# Reshaping an antibody Fv against a DUF982 domain

The target is a DUF982 domain-containing protein from *Mesorhizobium sediminum*. The binder is an antibody Fv made of a heavy chain (H:) and a light chain (L:).

Target sequence: MRNAAFQRPVTVLVGLGFPRSIASVREVFAYLEDVPRLLRDEVYHATCDACRDALTERCSPQEAHDVFVAYARRRGVLLDEPLATTGLRSQGQLVRT

Starting design: VH: QVQLVQSGAEVKKPGSSVKVSCKASGGTFSKYSISWVRQAPGQGLEWMGWISGYDGSTNYAQKFQGRVIITADESSNTAYMELNSLKSEDTAVYYCAKWGSSSTVVDGYITYEYEEIWGQGTMVTVSS VL: DIVLTQTPLSLPVSLGDQASISCRSSQSLDSLENPGLLHWYLQKPGQSPKLLIYKVSNRYSGVPDRFSGSGSGTDFTLKISRVEAEDLGVYFCSQDSVDGPPTFGAGTKLELK

Structure prediction before any mutation:
Amino acid sequence: MRNAAFQRPVTVLVGLGFPRSIASVREVFAYLEDVPRLLRDEVYHATCDACRDALTERCSPQEAHDVFVAYARRRGVLLDEPLATTGLRSQGQLVRT
Amino acid sequence: QVQLVQSGAEVKKPGSSVKVSCKASGGTFSKYSISWVRQAPGQGLEWMGWISGYDGSTNYAQKFQGRVIITADESSNTAYMELNSLKSEDTAVYYCAKWGSSSTVVDGYITYEYEEIWGQGTMVTVSS
Amino acid sequence: DIVLTQTPLSLPVSLGDQASISCRSSQSLDSLENPGLLHWYLQKPGQSPKLLIYKVSNRYSGVPDRFSGSGSGTDFTLKISRVEAEDLGVYFCSQDSVDGPPTFGAGTKLELK
Repeated sequence: MRNAAFQRPVTVLVGLGFPRSIASVREVFAYLEDVPRLLRDEVYHATCDACRDALTERCSPQEAHDVFVAYARRRGVLLDEPLATTGLRSQGQLVRT
Repeated sequence: QVQLVQSGAEVKKPGSSVKVSCKASGGTFSKYSISWVRQAPGQGLEWMGWISGYDGSTNYAQKFQGRVIITADESSNTAYMELNSLKSEDTAVYYCAKWGSSSTVVDGYITYEYEEIWGQGTMVTVSS
Repeated sequence: DIVLTQTPLSLPVSLGDQASISCRSSQSLDSLENPGLLHWYLQKPGQSPKLLIYKVSNRYSGVPDRFSGSGSGTDFTLKISRVEAEDLGVYFCSQDSVDGPPTFGAGTKLELK
């Protein structure tokens, strides 16, 4: 199995605001499995795709990490993140989220 | 613009070894993984293994574990696949391929690109 | 390992026909924890495979819109709305999953009647 561990964990807020450390692509999938269906938008699916690509040697774990951070920021669950804006782009198209 | 150029066809005897090269032209492969896939005459494709361009680690199909060695030389932009203890069943066209995507976050956007490039193939014939 | 079964193995057509090729996987490719992805390739004689459709339904760069992919679970389909001469060759499905090797279907030869 390819090493898909993150260089630095991503801390997200779950439940009643408890911090949860996400340190690998497989832990991202465990987190995403609990996301309600109504919240599984384009950024959710882009995150799944980036993580799957990292596990199958099609991109680096850092790329999956960065997409997950963007996802967590969009959902308002990212802890201790500097200000940034995030969009979704597929196959050369620019998608604003 | 990146092309993968493989070494020429080889004829080998059973029990010998072959080393096929795969050189990136018009770019580098150090940011990407290189896969090796073979195709016996009239048959389908069979994945052999890959080498990660991210950390240099290798992963081999169980069928080839112990017989295949995949390496890369970043200074020459060349990956190699060596198959040992050749048998007549190893007669095939051997391909290298770059399978990769890029997901980057820039100015509030996630940019996704998918790129797949195959070498031209190397025929290896194993006969007595 | 995941086995991909393609049908038909040979598909004779006339130019302008619709064509449909099926790929069935031995395991579901829908799991988030062990996701698999299905892709479609065209290989012409003496050439390397060329990617047509990645991740079930996404057309690769430069692939005409007469090619479309669909499916889920274990059943996947490639359709060509109007076959052109440049479309003749052998079509393969492939999958990659996180817990096993990439595998390929045996191929479907699209050929003139």

All structures and outcomes here are computed, not measured, and whether any of these designs really binds is unknown. Numbering runs sequentially along each chain as shown.

## The site

The binder sits on a mostly helical surface of the target that mixes charge with grease. Acidic residues (Glu33, Asp49, Asp53, Glu57, Glu63) alternate with basic ones (Arg26, Arg52, Arg58, Arg74), while Phe29, Leu32, Ala46, Leu55 and Val67 offer nonpolar patches. In the starting design, CDR-H3 covers the centre, the other heavy-chain loops lie near target Glu57, and the light chain reaches towards target Phe29 and Arg52.

Each round applies one or more substitutions to the parent, the best design so far. A variant replaces the parent only if it is predicted to be better.

## From CDR-L1 to CDR-H1

Round 1 combines H:p.Tyr112Arg in CDR-H3 with L:p.Leu32Phe and L:p.Pro35Lys in CDR-L1. In the parent, H:Tyr112 hydrogen-bonds to target Asp53, L:Leu32 rests against target Glu33, and L:Pro35 touches target Phe29 and Arg52. The interface score for the triple variant is predicted to be far better than the parent's, so it becomes the new parent. H:Arg112 now forms a salt bridge with target Asp53 and lies against Ala46, Asp49 and Ala50. L:Phe32 reaches target Phe29, Leu32, Glu33, Tyr44 and Cys48, and L:Lys35 makes only marginal contact. A positive charge facing acidic residues is a plausible contributor, but the three effects cannot be separated.

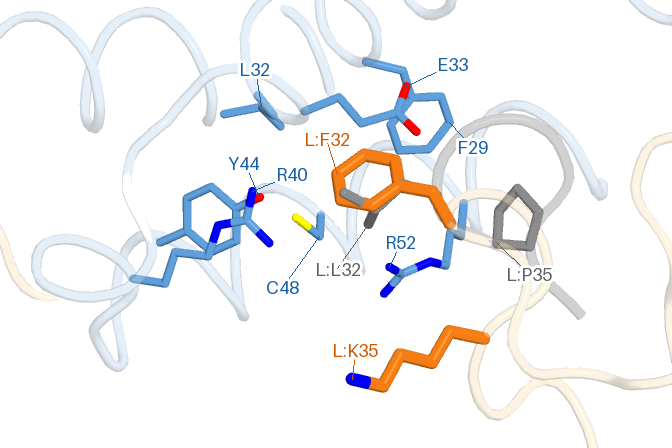
L:p.Leu32Phe and L:p.Pro35Lys near target Phe29, Glu33, Tyr44 and Arg52, with the old side chains gray, the new ones orange and the target's residues blue. Dashes in these pictures mark polar contacts in a single prediction; a bond that most other predictions lack is treated as absent in the text.

Round 2 tests H:p.Tyr32Phe and H:p.Ser33Val in CDR-H1 with H:p.Ser102Gly in CDR-H3. H:Ser33 hydrogen-bonds to target Glu57, H:Ser102 grazes target Glu63, and H:Tyr32 has no steady contact. Under these substitutions, binding to the target is predicted to be much worse, and the parent stays. H:Val33 still touches target Glu57 but cannot hydrogen-bond to it through its side chain, which may matter. The whole pose also shifts, so the blame cannot be assigned to one residue.

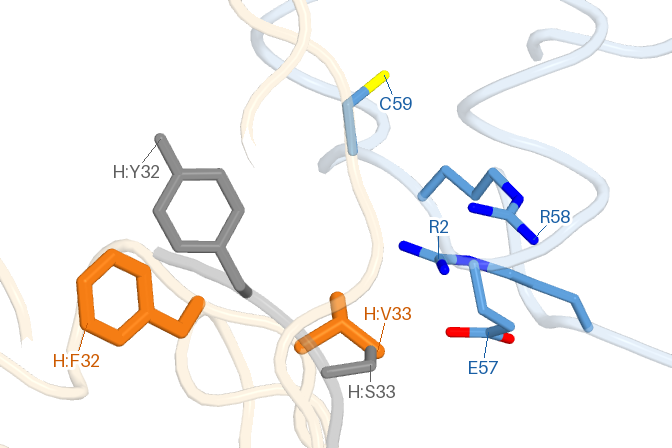
H:p.Ser33Val and H:p.Tyr32Phe near target Arg2, Glu57, Arg58 and Cys59.

Round 3 makes a single change, L:p.Glu33Ile in CDR-L1. The parent's L:Glu33 lies against target Phe29. For this variant, the predicted affinity improves, and it becomes the parent. L:Ile33 keeps the contact with target Phe29 and adds a backbone hydrogen bond to target Arg52, while L:His39 gains a hydrogen bond to target Arg58. An uncharged, greasy side chain probably suits the phenylalanine better.

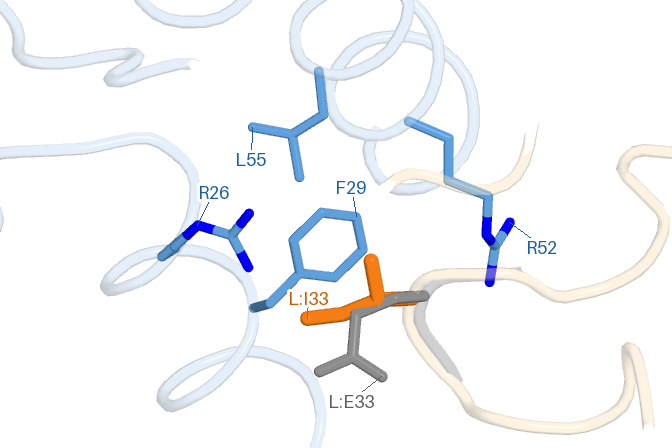
L:p.Glu33Ile near target Arg26, Phe29, Arg52 and Leu55.

## CDR-H3 and its neighbours in CDR-L1

Round 4 alters three CDR-H3 positions: H:p.Trp99Glu, H:p.Arg112Tyr and H:p.Tyr114His. H:Trp99 lies against target Arg58, H:Arg112 pairs with target Asp53, and H:Tyr114 hydrogen-bonds to Asp53 while touching Arg58. Per the model, the combination probably lowers affinity for the target by a wide margin, so the parent stays. H:Glu99 does gain a salt bridge with target Arg58, but H:Tyr112 has only a hydrogen bond to Asp53 and H:His114 hardly meets Arg58. Losing the charged pairing at position 112 may outweigh the one gained at 99.

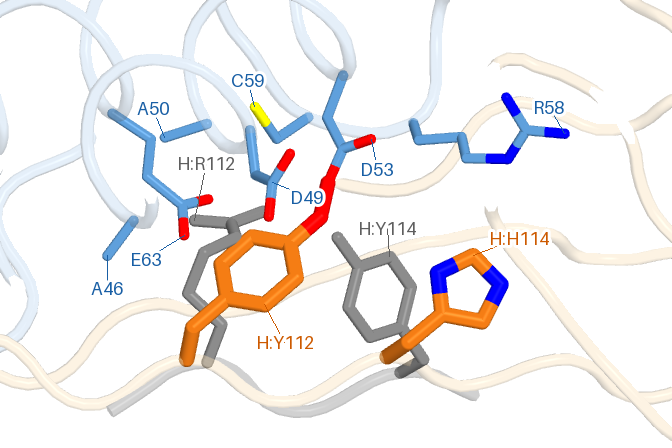
H:p.Arg112Tyr and H:p.Tyr114His near target Asp49, Asp53, Arg58 and Glu63.

Round 5 joins H:p.Gly108Ala in CDR-H3 with L:p.Phe32Ala and L:p.His39Gln in CDR-L1. H:Gly108 makes a backbone hydrogen bond to target Arg74, L:Phe32 fills the patch around target Phe29 and Tyr44, and L:His39 hydrogen-bonds to target Arg58. The interface score for this variant is likely worse than the parent's, which stays. The backbone hydrogen bond at 108 survives, but L:Ala32 loses every side-chain contact and L:Gln39 loses its hydrogen bond. Alanine is probably too small for the nonpolar patch.

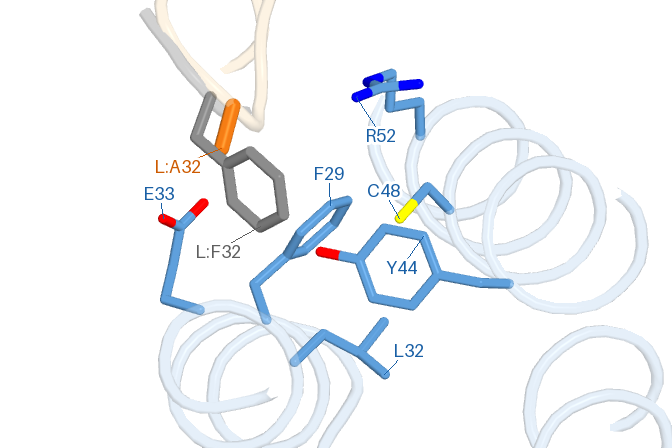
L:p.Phe32Ala near target Phe29, Leu32, Tyr44 and Cys48.

Round 6 combines H:p.Ser52Glu in CDR-H2 with H:p.Ser101Trp and H:p.Ser103Asp in CDR-H3. H:Ser52 grazes target Glu57. H:Ser101 hydrogen-bonds to target Asp53 and pairs backbone to backbone with Arg58, and H:Ser103 hydrogen-bonds to Glu63. Under these substitutions, binding is predicted to be far worse, and the parent stays. The model does not place the new side chains reliably, so contacts cannot explain the drop. Adding negative charges near target Glu57 and Glu63 is a likely problem.

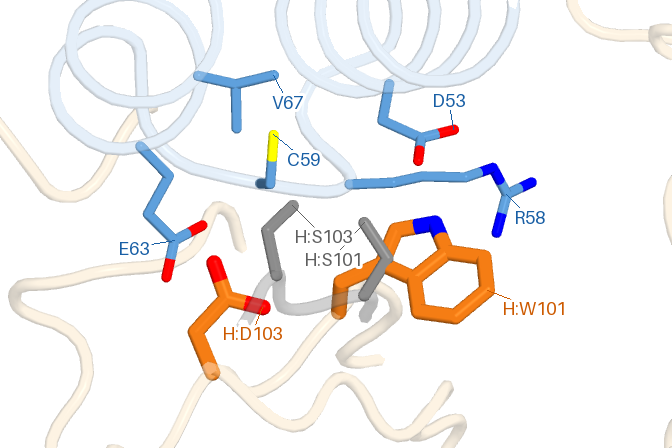
H:p.Ser101Trp and H:p.Ser103Asp near target Asp53, Arg58, Glu63 and Val67.

Round 7 returns to CDR-L1 with L:p.Phe32Leu, L:p.Ile33Glu and L:p.Gly36Asn. L:Phe32 covers the patch around target Phe29, L:Ile33 touches that same phenylalanine, and L:Gly36 has no steady contact. For this variant, the predicted affinity holds about steady, so the parent is kept. L:Leu32 retains most of the old contacts but loses target Tyr44. L:Glu33 forms a salt bridge with target Arg26, which may offset the backbone hydrogen bond to Arg52 that it gives up.

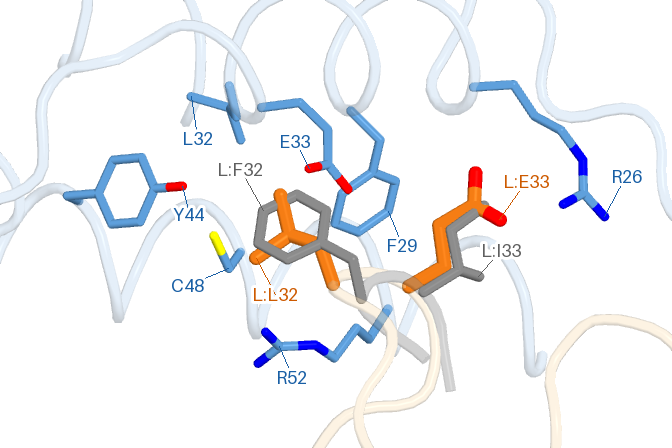
L:p.Phe32Leu and L:p.Ile33Glu near target Arg26, Phe29, Glu33 and Tyr44.

## Both chains around Asp53, Arg58 and Glu63

Round 8 pairs H:p.Ser101Phe in CDR-H3 with L:p.Asp96His and L:p.Asp99Tyr in CDR-L3. H:Ser101 bonds to target Asp53 and Arg58, L:Asp96 forms a salt bridge with Arg58, and L:Asp99 only brushes target Met1. Per the model, this set probably lowers affinity a great deal, and the parent stays. H:Phe101 merely lies against target Asp53, L:His96 keeps a hydrogen bond to Arg58 without the salt bridge, and L:Tyr99 finds no steady partner. Exchanging polar and charged groups for aromatic ones probably suits this polar spot poorly.

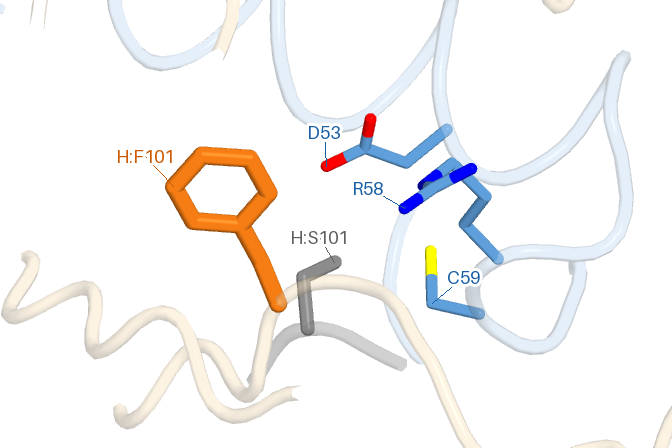
H:p.Ser101Phe near target Asp53, Arg58 and Cys59.

Round 9 tries H:p.Tyr54Phe in CDR-H2, H:p.Ser102Gly in CDR-H3 and L:p.Lys55Arg in CDR-L2. H:Tyr54 hydrogen-bonds to target Arg2 and rests on Ser60 and Pro61, H:Ser102 skims Glu63, and L:Lys55 forms salt bridges with Asp49 and Asp53. The interface score is predicted to be about equal to the parent's, which is kept. H:Phe54 loses the hydrogen bond, H:Gly102 still skims Glu63, and L:Arg55 pairs with Asp49 alone. Keeping the positive charge at position 55 may help limit the cost.

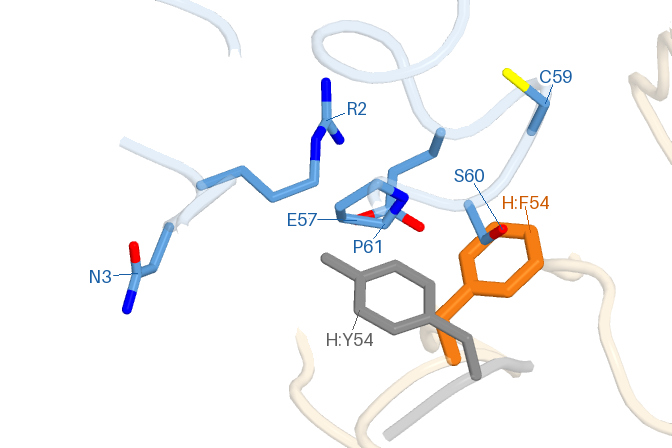
H:p.Tyr54Phe near target Arg2, Cys59, Ser60 and Pro61.

Round 10 combines H:p.Ser103Glu and H:p.Gly108Ser in CDR-H3 with L:p.Leu37Ile in CDR-L1. H:Ser103 hydrogen-bonds to target Glu63, H:Gly108 makes its backbone hydrogen bond to Arg74, and L:Leu37 lightly meets Thr56. Under these changes, binding is predicted to be far worse, and the parent stays. H:Glu103 now sits close to target Glu63, H:Ser108 loses the hydrogen bond, and L:Ile37 has no steady contact. Two like charges side by side probably repel.

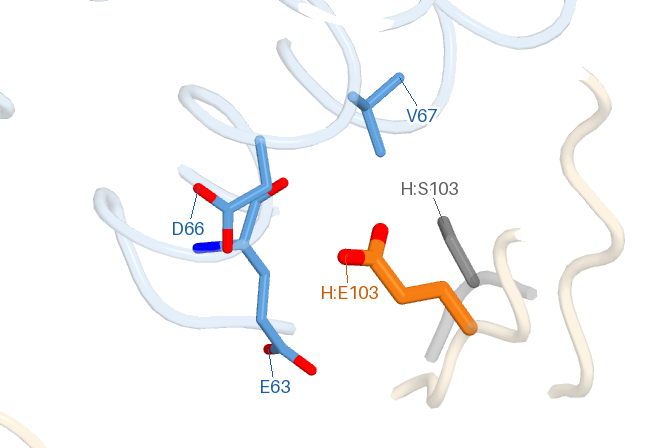
H:p.Ser103Glu near target Glu63, Asp66 and Val67.

## CDR-L1, CDR-L3 and the core of CDR-H3

Round 11 brings together H:p.Ser33Asp in CDR-H1 with L:p.Phe32Ile and L:p.Ile33Met in CDR-L1. H:Ser33 hydrogen-bonds to target Glu57, while the two light-chain residues cover target Phe29 and its surroundings. For this variant, the predicted affinity declines, and the parent stays. H:Asp33 gains a salt bridge with target Arg2 but sits near the like charge of Glu57, a probable penalty. L:Ile32 loses target Tyr44, and L:Met33 reaches Leu55 but drops the backbone hydrogen bond to Arg52.

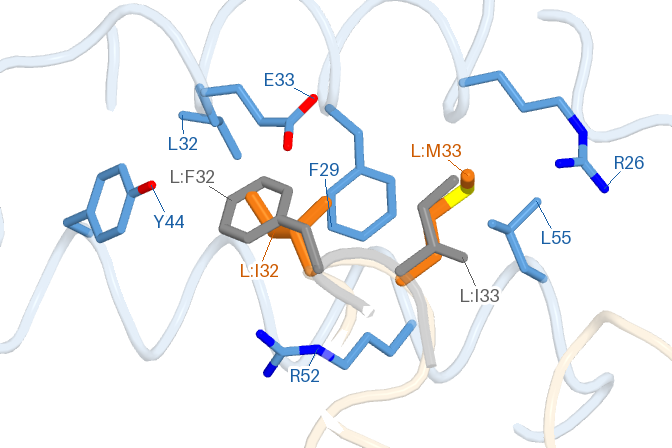
L:p.Phe32Ile and L:p.Ile33Met near target Phe29, Glu33, Tyr44 and Leu55.

Round 12 tests H:p.Arg112Ile in CDR-H3, L:p.Ile33Trp in CDR-L1 and L:p.Asp96Ser in CDR-L3. H:Arg112 pairs with target Asp53, L:Ile33 touches Phe29, and L:Asp96 pairs with Arg58. Per the model, the trio probably lowers affinity by a large amount, and the parent stays. None of the new side chains is placed dependably, so the new contacts are unknown. The substitutions do remove two charges that had opposite partners on the target, a likely part of the loss.

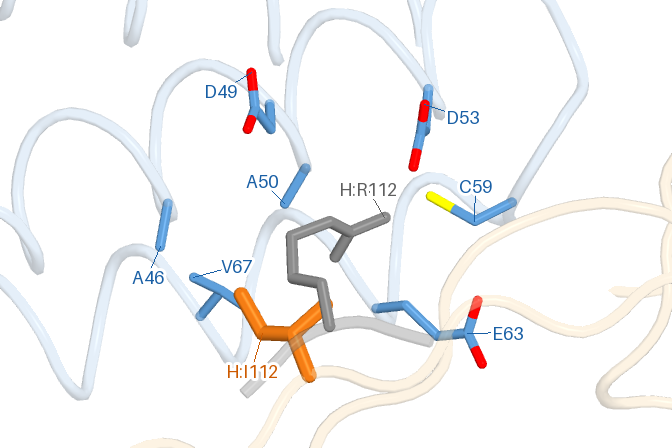
H:p.Arg112Ile near target Ala46, Asp49, Asp53 and Glu63.

Round 13 changes three CDR-H3 residues: H:p.Trp99Leu, H:p.Gly100His and H:p.Ile110Val. H:Trp99 lies against target Arg58, H:Gly100 grazes it, and H:Ile110 nestles among Val43, Ala46 and Val67. The interface score is predicted to be far worse than the parent's, which stays. The model again gives no trustworthy placement, so the contacts leave the result unexplained. Smaller nonpolar side chains at 99 and 110 may simply cover less of the target.

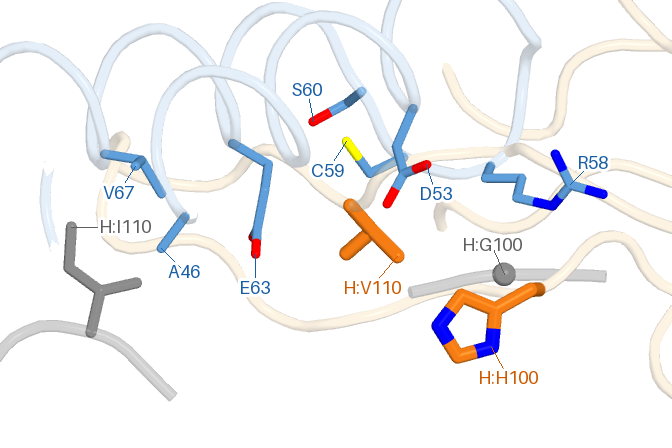
H:p.Ile110Val and H:p.Gly100His, laid onto the earlier design's pose, near target Ala46, Arg58, Glu63 and Val67.

## CDR-H2, CDR-L2 and the rest of CDR-H3

Round 14 makes H:p.Ser52Arg and H:p.Tyr54Arg in CDR-H2 and H:p.Glu113Asn in CDR-H3. H:Ser52 grazes target Glu57, H:Tyr54 hydrogen-bonds to Arg2 and rests on Ser60 and Pro61, and H:Glu113 has no steady contact. Under these substitutions, binding is predicted to be better, and the variant becomes the parent. H:Arg52 forms a salt bridge with target Glu57, the likeliest source of the gain. H:Arg54 keeps only slight contact with Ser60 and Pro61, and H:Asn113 has none, though their share remains untested.

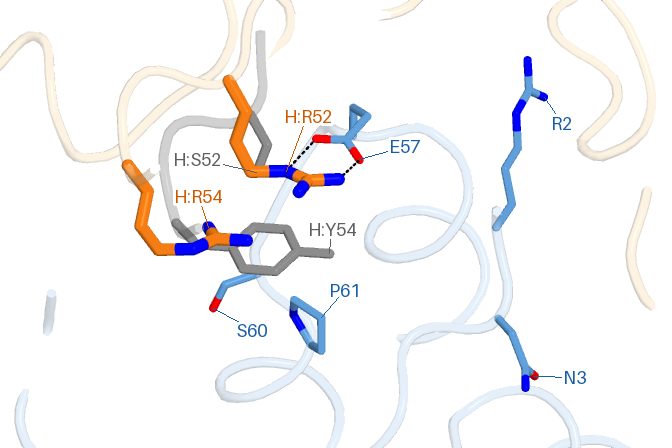
H:p.Tyr54Arg and H:p.Ser52Arg near target Arg2, Glu57, Ser60 and Pro61.

Round 15 combines H:p.Tyr109Asn in CDR-H3, L:p.Lys55Tyr in CDR-L2 and L:p.Asp96Pro in CDR-L3. H:Tyr109 lies against target Arg74, L:Lys55 forms salt bridges with Asp49 and Asp53, and L:Asp96 pairs with Arg58. For this variant, the predicted affinity declines, and the parent stays. H:Asn109 hydrogen-bonds to Arg74, and L:Tyr55 does so to Asp53 and Thr56, but L:Pro96 keeps only Thr56. The new hydrogen bonds probably do not repay the lost salt bridges.

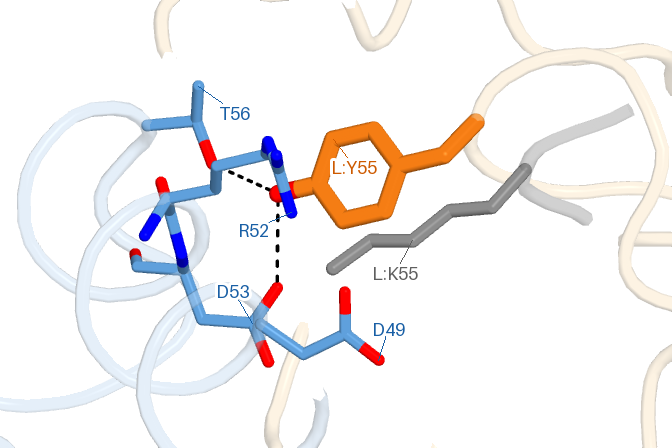
L:p.Lys55Tyr near target Asp49, Arg52, Asp53 and Thr56.

Round 16 isolates H:p.Tyr114Ser in CDR-H3. H:Tyr114 hydrogen-bonds to target Asp53 and lies against it. Per the model, this substitution probably lowers affinity for the target, so the parent stays. H:Ser114 has no steady contact, and H:Arg112 loses its salt bridge with target Glu63. Serine is probably too small to replace the tyrosine's contact.

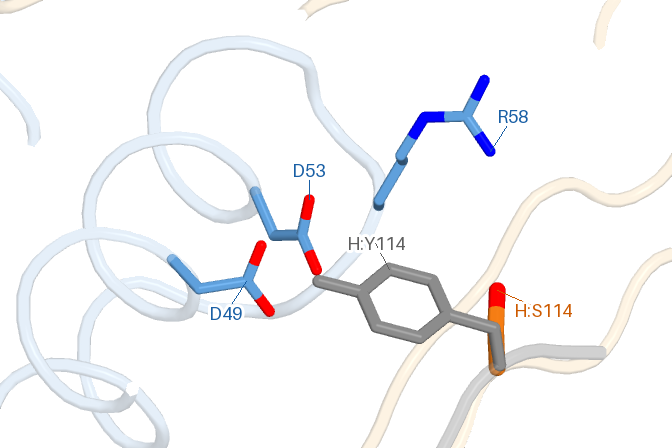
H:p.Tyr114Ser near target Asp49, Asp53 and Arg58.

Round 17 isolates H:p.Ser102Tyr in CDR-H3, where the serine only skims target Glu63. The interface score is predicted to be about equal to the parent's, which is kept. H:Tyr102 also just skims Glu63, although H:Ser101 gains a hydrogen bond to the backbone of target Arg58. The larger aromatic side chain seems to find little to hold here.

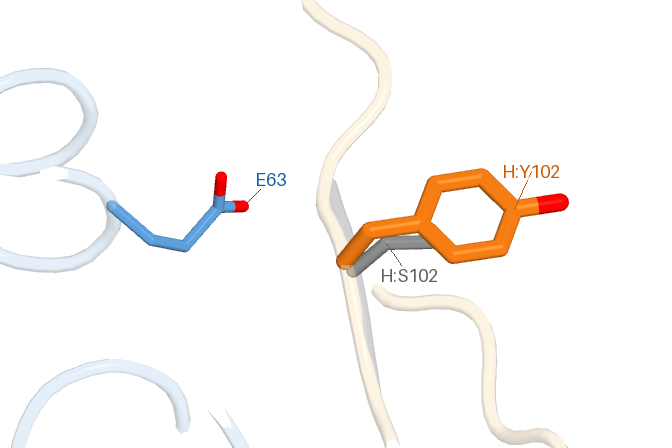
H:p.Ser102Tyr near target Glu63.

Round 18 joins H:p.Ser102Lys in CDR-H3 with L:p.Phe32Ile and L:p.Leu37Tyr in CDR-L1. H:Ser102 skims target Glu63, L:Phe32 covers Phe29, Leu32, Glu33 and Cys48, and L:Leu37 touches Arg52. Under these substitutions, binding is predicted to be worse, and the parent stays. H:Lys102 still only skims Glu63, L:Ile32 keeps the listed contacts, and L:Tyr37 gains hydrogen bonds to Asp53 and to the backbone of Arg52 and Asp53. These contacts do not explain the decline.

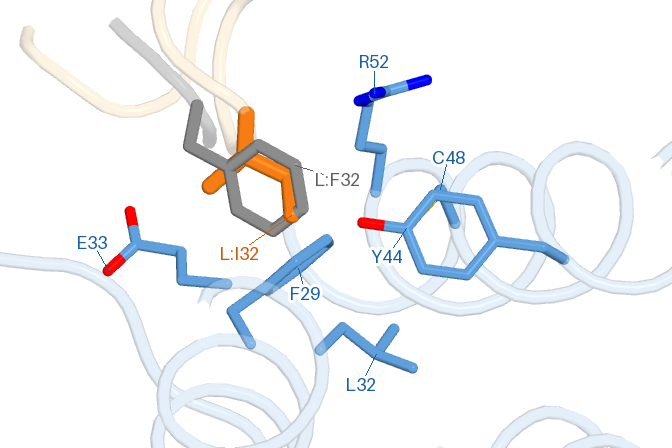
L:p.Phe32Ile near target Phe29, Leu32, Glu33 and Cys48.

The overall best is the round 14 variant, predicted to be far better than the starting design, with moderate confidence in its modelled interface.

Final design: VH: QVQLVQSGAEVKKPGSSVKVSCKASGGTFSKYSISWVRQAPGQGLEWMGWIRGRDGSTNYAQKFQGRVIITADESSNTAYMELNSLKSEDTAVYYCAKWGSSSTVVDGYITRNYEEIWGQGTMVTVSS VL: DIVLTQTPLSLPVSLGDQASISCRSSQSLDSFINKGLLHWYLQKPGQSPKLLIYKVSNRYSGVPDRFSGSGSGTDFTLKISRVEAEDLGVYFCSQDSVDGPPTFGAGTKLELK

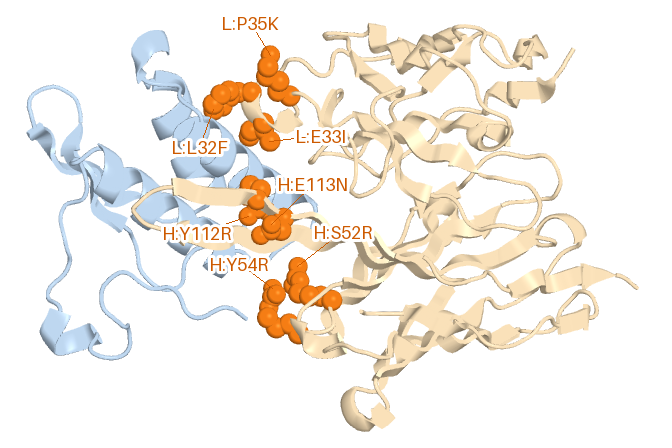
The whole final complex, with the target pale blue, the binder pale orange and the side chains that differ from the start shown as orange spheres.

## What this target wants from a binder

The predictions favor positive charge opposite the target's acidic residues. H:Arg112 serves Asp53 and Glu63, H:Arg52 serves Glu57, and L:Lys55 serves Asp49 and Asp53. Tyrosine and isoleucine at H:112 both appear in much weaker variants, and glutamate at H:52 in another, always alongside other changes. Arginine at L:55 looks tolerable.

Target Arg58 seems to want a negative partner at L:Asp96, since histidine, serine and proline there all accompany losses. It also lies against H:Trp99, where neither glutamate nor leucine came through well in company.

Small polar residues look best at H:Ser33, H:Ser101 and H:Ser103. The predictions advise against extra negative charge near target Glu57 and Glu63, and against bulky aromatics at H:101, though no round isolates these positions. H:Tyr114 is better supported: serine alone weakens the predicted binding.

Around target Phe29, a large nonpolar side chain at L:32 is favored. Phenylalanine is the safest choice, leucine may do, and alanine and isoleucine come with declines. At L:33, isoleucine beats glutamate when tested alone, yet glutamate in a later combination costs little, so that preference is modest. H:Ile110 appears to fill the nonpolar patch by Val43, Ala46 and Val67.

H:102 tolerates tyrosine and offers little leverage. Effort is better spent on keeping the charged pairs matched and the greasy patch filled.